# A helical minibinder against an archaeal nucleotide hydrolase

An arginine projects from a helix at the modelled binding site on archaeal 2'-deoxynucleoside 5'-phosphate N-hydrolase 1, offering a positive charge, hydrogen bond donors and an aliphatic stem to pack against. A 78-residue minibinder directed at this site was edited by a script, each candidate being built from the best design so far, the incumbent, and compared with it. All structures and effects of edits were inferred from computational prediction, and none was measured.

Target sequence: MNRTRRVFFSCSMRGGYSRVKQAELRKIPDMIEELDLELLSRHQTQANFAERESRLTNQQIHDRDYRWLEEADLVIAEITNPSLGVGAEIADAIHLKLPVLAVYKREYEDQISAYIRGKPGVVSRAYSDHGELKERIREFIQQEKPADSKVKSGLASLQFLY

Starting binder sequence: SLTKAEIGKKAGDLAYDIEDKSPPELKPLFSKLEDAAEEYEYTQSPEAFKELKKVAKEVEKKVDPNDPDLQELKELLK

Folding the sequences together gives this model.
Amino acid sequence: MNRTRRVFFSCSMRGGYSRVKQAELRKIPDMIEELDLELLSRHQTQANFAERESRLTNQQIHDRDYRWLEEADLVIAEITNPSLGVGAEIADAIHLKLPVLAVYKREYEDQISAYIRGKPGVVSRAYSDHGELKERIREFIQQEKPADSKVKSGLASLQFLY
Amino acid sequence: SLTKAEIGKKAGDLAYDIEDKSPPELKPLFSKLEDAAEEYEYTQSPEAFKELKKVAKEVEKKVDPNDPDLQELKELLK
């Protein structure tokens, strides 16, 4: 039985002069769940997120988020808003050998980190609207499905072990 | 009942949904509304709420008065 794949969704939820507003970012978790994926870190989209985070030490925040990365089957990162935290999470995900999809608003393409887009193991895709974004995610999760490919193994040699 | 932060979050979500149905020329006005909603969500200050209501009234003048999302936003910010 295939279990539901677990996604770590990485984005910048800080307010202010962001390129993508929080309300737009909050649509992406729903989109991920519509694709029959389990979202880790769903609590990041709750109200009072900043207040709850202020009660934790920096190490507690890091350790919680890193545990979510360790539990994930894949990472989706929205990278339109500049964020040191998102960049660090992508790097950790690659170190953990997780599949990583990094998505960004096409209108900001010339301002998106070349280092992230060029990082080996990161699949990067532009999107203009949420329909296209959902399609980018769907394409990615289909490419990253566990292959039920037959491993050309030493089955013949295993036969001779008995 | 909703907390002040939940009101701010919901106002931002409604603002985005109204924007999605609106002419692109209104994008700067909706950016102001979404920023005001985020500011109230995080600060919960009376000053932020006053600004949120002010920008929401500016949006009301420019969008379909029968939009259910607008009606919900107006009720939310009473």

In the starting model, the binder's first helix placed Lys9 and Asp13 against that arginine, target Arg26. Binder Tyr16 lay over target Ala23, Glu24 and Lys27, and binder Asp17 paired with the last of these. From the second helix, Glu34 and Asp35 met target Lys21, Glu38 met target Gln22, Glu41 paired with target Arg26, and Tyr42 rested on target Ala50.

## The flanks at target Lys21 and His130

The first candidate carried Glu34Ile and was, by the model's reckoning, a weaker binder than the starting design. The glutamate had packed against target Lys21, whereas the variant could not be placed reliably on the target. A branched hydrocarbon may have been a poor neighbour for the lysine's charged tip.

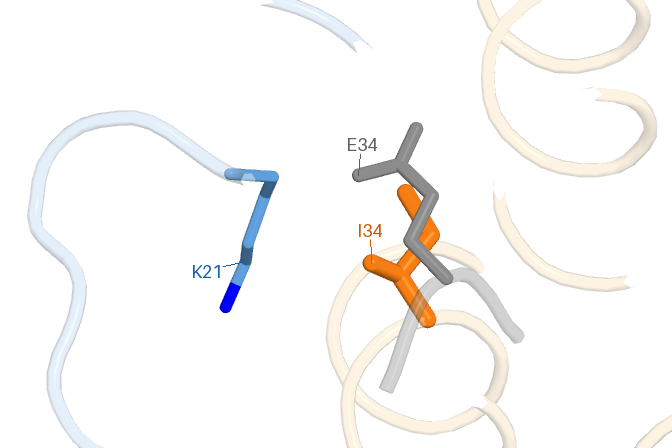
Binder edit Glu34Ile beside target Lys21, with the old side chain in gray, the new one in orange and the target in blue. Dashes in these pictures mark polar contacts in a single prediction; the text follows the consensus of the predictions, so the two can differ.

Asp20Glu, in the first helix, amounted to a predicted upgrade to binding. The aspartate had no stable partner, while the longer glutamate just reached target His130. Elsewhere, binder Glu41 gained packing against target Asn48 and a hydrogen bond to its backbone, so the benefit may have come from a small shift in how the binder sat. This candidate became the incumbent.

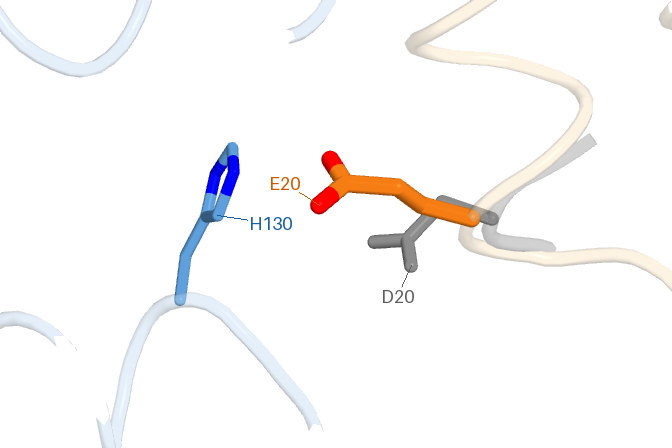
Binder edit Asp20Glu with target His130.

## The second helix at target Gln22

With Glu38Leu, the modelled grip on the target was far looser than before. Binder Glu38 had lain against target Gln22 and accepted a hydrogen bond from its backbone. Leucine can pack but its side chain cannot accept that bond, which may explain why no dependable binding mode emerged.

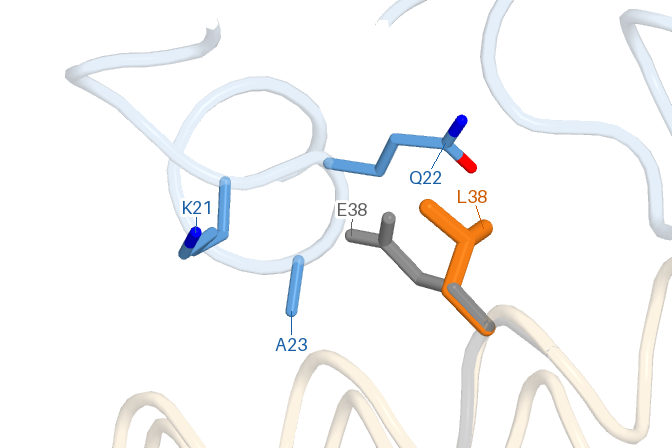
Binder edit Glu38Leu, overlaid on the earlier design's pose, with target Lys21, Gln22 and Ala23.

A candidate combining Glu6Asp, Asp35Phe and Glu38Lys was computed to be a far weaker binder than the incumbent. Binder Glu6 had only grazed target Ala47, but Asp35 had formed a salt bridge with target Lys21, and Glu38 had held the backbone of target Gln22. The variant's position was uncertain. Removing two acids near a target lysine while adding a positive charge was plausibly costly, although the edits could not be separated.

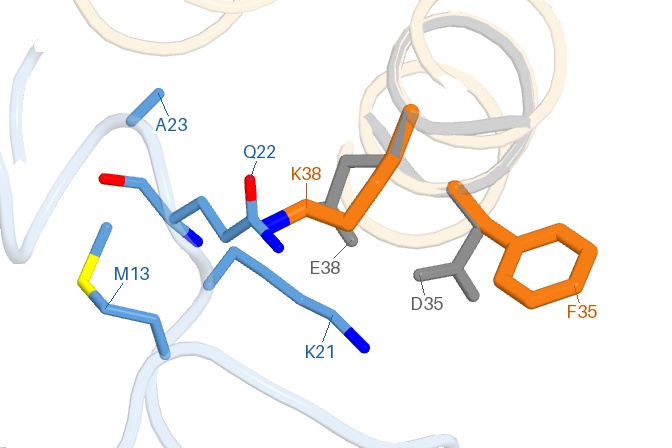
Binder edits Glu38Lys and Asp35Phe, overlaid on the earlier pose, with target Met13, Lys21, Gln22 and Ala23.

Glu38Ile with Glu41Ile represented a large downgrade in predicted binding. These glutamates had hydrogen bonded to the target backbone at Gln22 and Asn48, respectively. Isoleucine could replace neither bond, a likely reason why the model found no convincing complex, though each edit's share remained unknown.

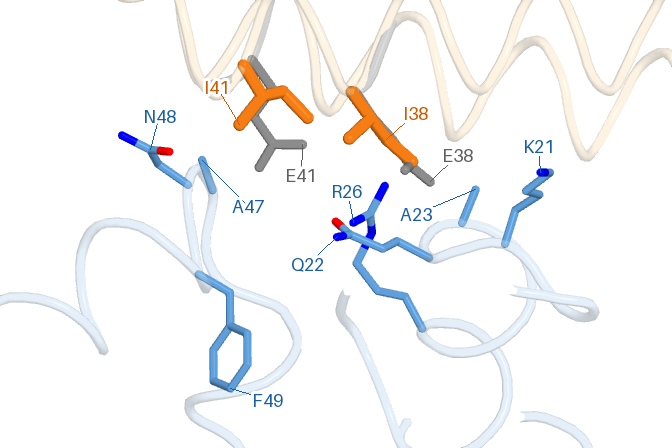
Binder edits Glu38Ile and Glu41Ile, overlaid on the earlier pose, with target residues including Gln22, Arg26 and Asn48.

The Glu38Asp candidate's predicted hold was looser than the incumbent's. Aspartate kept the charge but was one methylene shorter, and the binder again lacked a trustworthy placement. Charge alone therefore seemed insufficient: the carboxylate probably needed glutamate's length to reach the backbone of target Gln22.

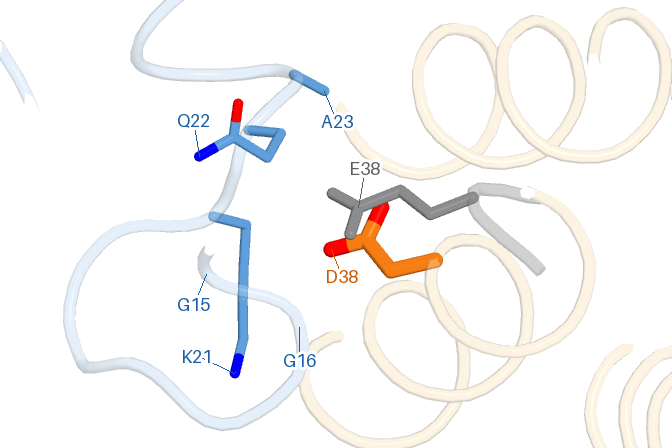
Binder edit Glu38Asp with target Gly15, Gly16, Lys21, Gln22 and Ala23.

## Around target Arg26 and the neighbouring loops

The model rated Glu6Phe with Lys9Gln about as good a binder as the incumbent. Phenylalanine packed against target Ala47, which Glu6 had merely brushed. Binder Lys9 had lain along target Arg26, Gln46 and Ala47, with its charge close to the arginine's; glutamine removed that repulsion and made a backbone hydrogen bond to the arginine, but packed only there. Binder Ala5 and Glu41 also lost their contacts with target Asn48. Gains and losses may have cancelled, and neither edit was kept.

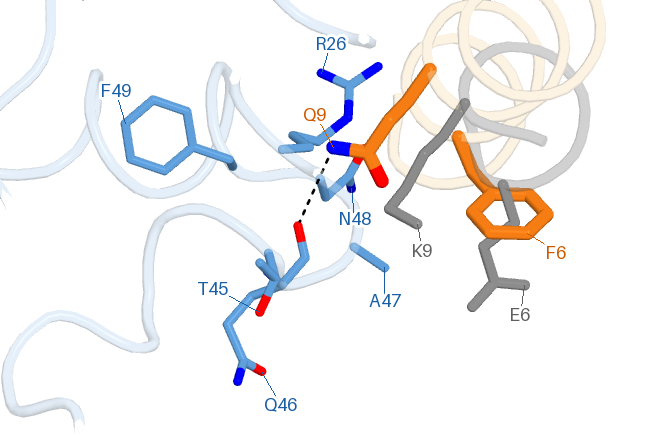
Binder edits Lys9Gln and Glu6Phe with target residues including Arg26, Gln46, Ala47 and Asn48.

Together, Lys9Val, Ser31Tyr and Asp35Pro were a severe downgrade to computed binding. The incumbent's Lys9 had packed around target Arg26, while its Ser31 skimmed target Lys21 and its Asp35 paired with that lysine. No reliable complex showed the new contacts. Proline removed the salt-bridging acid and could have distorted the second helix, but the other edits may also have contributed.

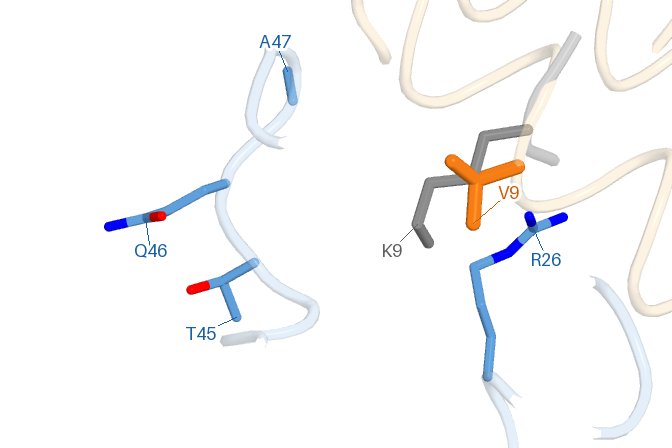
Binder edit Lys9Val with target Arg26, Thr45, Gln46 and Ala47.

Gly12Arg with Ser31Leu left the predicted grip much looser. Both original residues were small and made glancing contact, with target Ala23 and Lys21 respectively. Larger side chains may have crowded the interface, and the new arginine may have repelled target Arg26, but the variant's placement was too uncertain to decide.

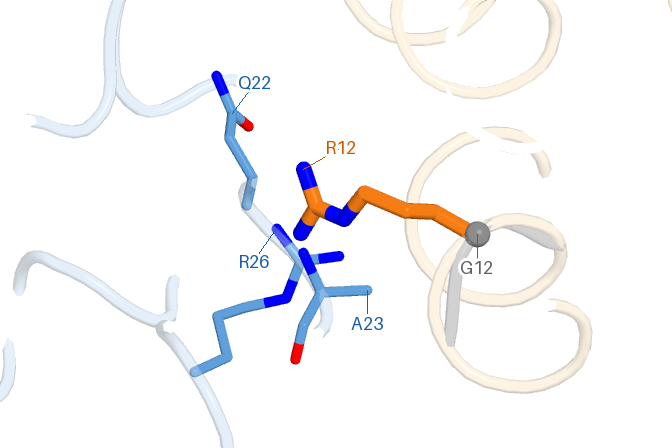
Binder edit Gly12Arg, overlaid on the earlier pose, with target Gln22, Ala23 and Arg26.

Lys9Gln with Glu41Phe was expected to bind about as well as the incumbent. Glutamine made a backbone hydrogen bond to target Arg26 and retained packing on target Arg26 and Ala47, though not Gln46. Phenylalanine exchanged the glutamate's contacts with target Asn48 for packing on target Ala47. Binder Tyr42 gained a hydrogen bond to the backbone of target Met13, while binder Ala5 left target Asn48. The contacts with that asparagine thus appeared replaceable, and the incumbent stayed.

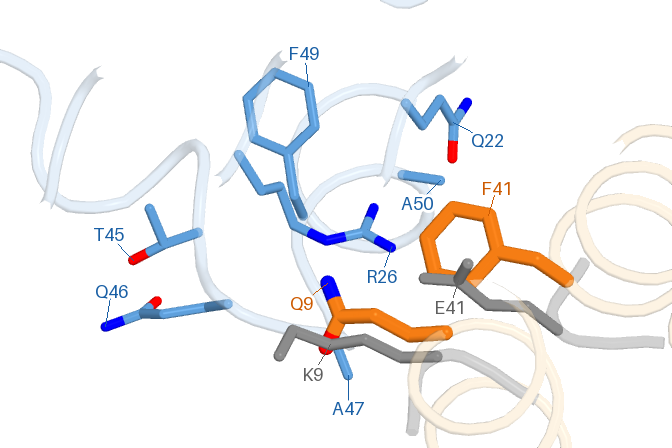
Binder edits Lys9Gln and Glu41Phe with target residues including Arg26, Gln46 and Ala47.

## The basic stretch from target Lys21 to Lys27

Glu34Gln registered as an upgrade to modelled binding. Glutamine packed against target Lys21 just as glutamate had, so the contacts did not explain the gain. Read alongside Glu34Ile, the result suggested that the position suited a long polar side chain and needed no charge. The edit joined Asp20Glu in the incumbent.

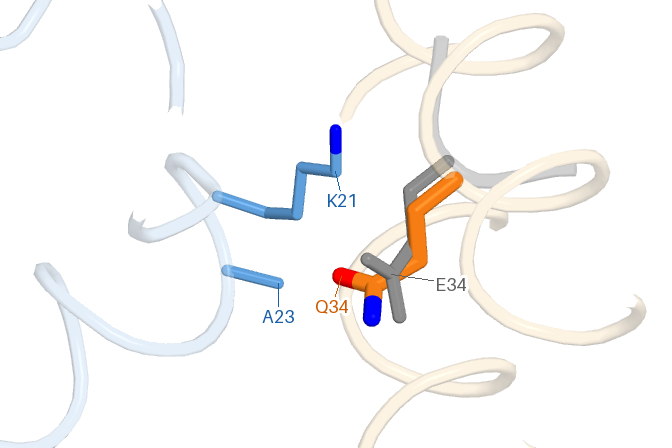
Binder edit Glu34Gln with target Lys21 and Ala23.

After Lys9Leu, the computed grip was neither appreciably tighter nor looser. Leucine preserved the backbone hydrogen bond to target Arg26 and the packing on target Arg26 and Ala47. Relief of the charge repulsion may have been offset by lost contact with target Gln46. The incumbent was unchanged.

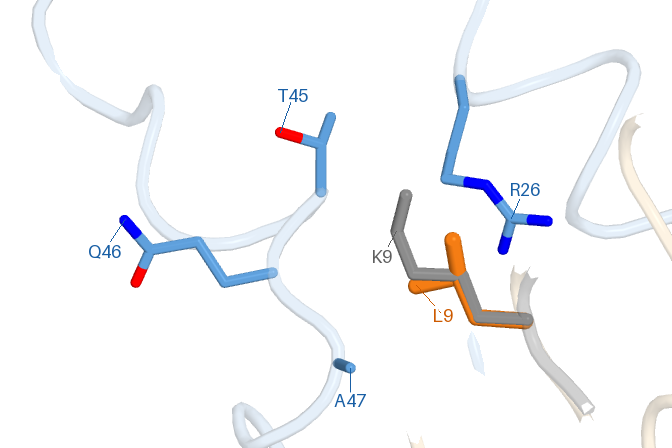
Binder edit Lys9Leu with target Arg26, Thr45, Gln46 and Ala47.

The candidate bearing Ala5Arg, Asp13Glu and Asp35Asn was, in the model's estimate, a far weaker binder. Binder Ala5 had packed against target Asn48, and the aspartates had formed salt bridges with target Arg26 and Lys21, respectively. The variant had no well-defined docking. Added bulk, a lengthened acid and a neutralised acid could each have been responsible.

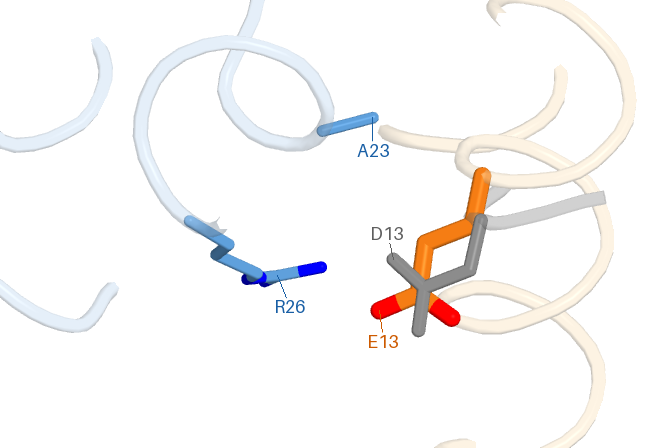
Binder edit Asp13Glu with target Ala23 and Arg26.

Tyr16Leu, Asp17Glu and Ser31Asp jointly gave a predicted upgrade to binding. Leucine gave up the tyrosine's hydrogen bond to target His130 but covered target Ala23 as well as Glu24 and Lys27. Binder Glu17 maintained the salt bridge to target Lys27, and Asp31 settled against target Lys21, bringing a complementary charge where serine had hardly made contact. Elsewhere, binder Glu39 gained a salt bridge with target Arg14, binder Lys27 lost one with target Glu107, and binder Tyr42 lost its contacts with target Gln22. No single edit could be credited, and all three entered the incumbent.

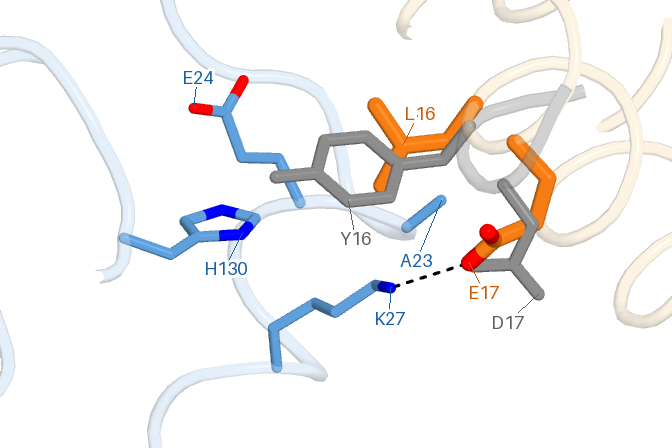
Binder edits Tyr16Leu and Asp17Glu with target Ala23, Glu24, Lys27 and His130.

With Asp13Gln, the expected hold on the target was far looser. The aspartate's salt bridge with target Arg26 gave way to a faint contact with target Ala23. Binder Lys9 also lost its backbone hydrogen bond to that arginine and its packing on target Gln46, and binder Ala5 parted from target Asn48. New salt bridges, from binder Glu20 to target Lys27 and binder Glu41 to target Arg26, did not compensate. This single edit suggested that Asp13 helped seat the first helix.

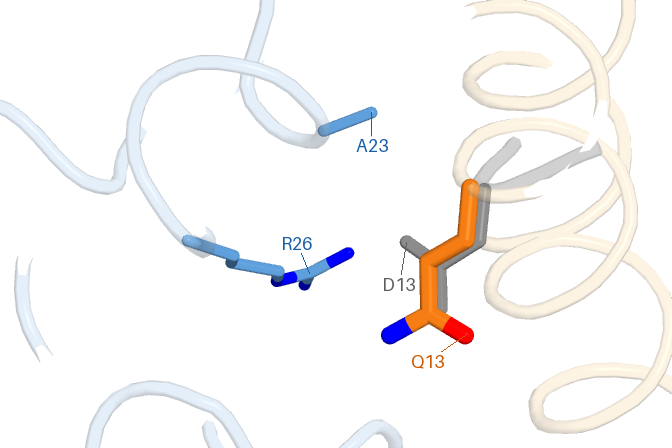
Binder edit Asp13Gln with target Ala23 and Arg26.

Lys9Leu with Tyr42Arg was reckoned by the model a stronger binder than the incumbent. Leucine again kept the backbone hydrogen bond to target Arg26 and packed against it and target Ala47, without a like charge. Binder Tyr42 had rested on target Arg14, Ala50 and Glu51, whereas Arg42 found no consistent partner, and binder Glu39 lost its salt bridge to target Arg14. Because Lys9Leu alone had been neutral in an earlier incumbent, the gain may have depended on Tyr42Arg or on the changed background; the contacts left it unexplained. Both edits were retained.

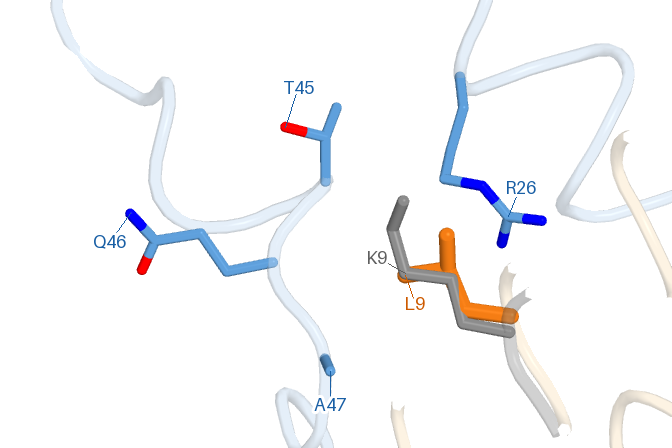
Binder edit Lys9Leu beside target Arg26, Thr45, Gln46 and Ala47.

## The interface as a whole

That last candidate was the best design overall and was predicted to bind far better than the start, with a confidently modelled interface. It carried Lys9Leu, Tyr16Leu, Asp17Glu, Asp20Glu, Ser31Asp, Glu34Gln and Tyr42Arg.

Final binder sequence: SLTKAEIGLKAGDLALEIEEKSPPELKPLFDKLQDAAEEYERTQSPEAFKELKKVAKEVEKKVDPNDPDLQELKELLK

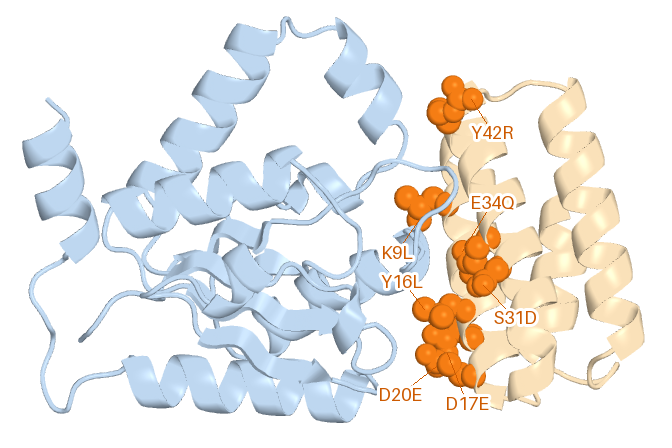
The whole final complex, with the target in pale blue, the binder in pale orange and side chains that differ from the start as orange spheres.

The predictions favored, above all, two precisely placed acids on the binder: Asp13 paired with target Arg26, and Glu38 reaching the backbone of target Gln22. Further acids at binder positions 17 and 35 met target Lys27 and Lys21, although neither position was edited alone. Around target Lys21, the preferred binder surface was polar, with glutamine at 34 and, as part of a joint edit, aspartate at 31. Leucines at binder positions 9 and 16 supplied packing along the target helix, though position 9 also accepted lysine or glutamine. Contacts with target Ala47 and Asn48, made in the final model by binder Glu6, Leu9 and Gln44, appeared more negotiable.

The predictions disfavored replacing binder Asp13 with a neutral amide, shortening Glu38 or making it hydrophobic, and putting isoleucine at 34. On the weaker evidence of combined edits, they also argued against removing the acid at 35, introducing proline into the second helix, and placing bulky side chains at binder positions 5, 12 and 31.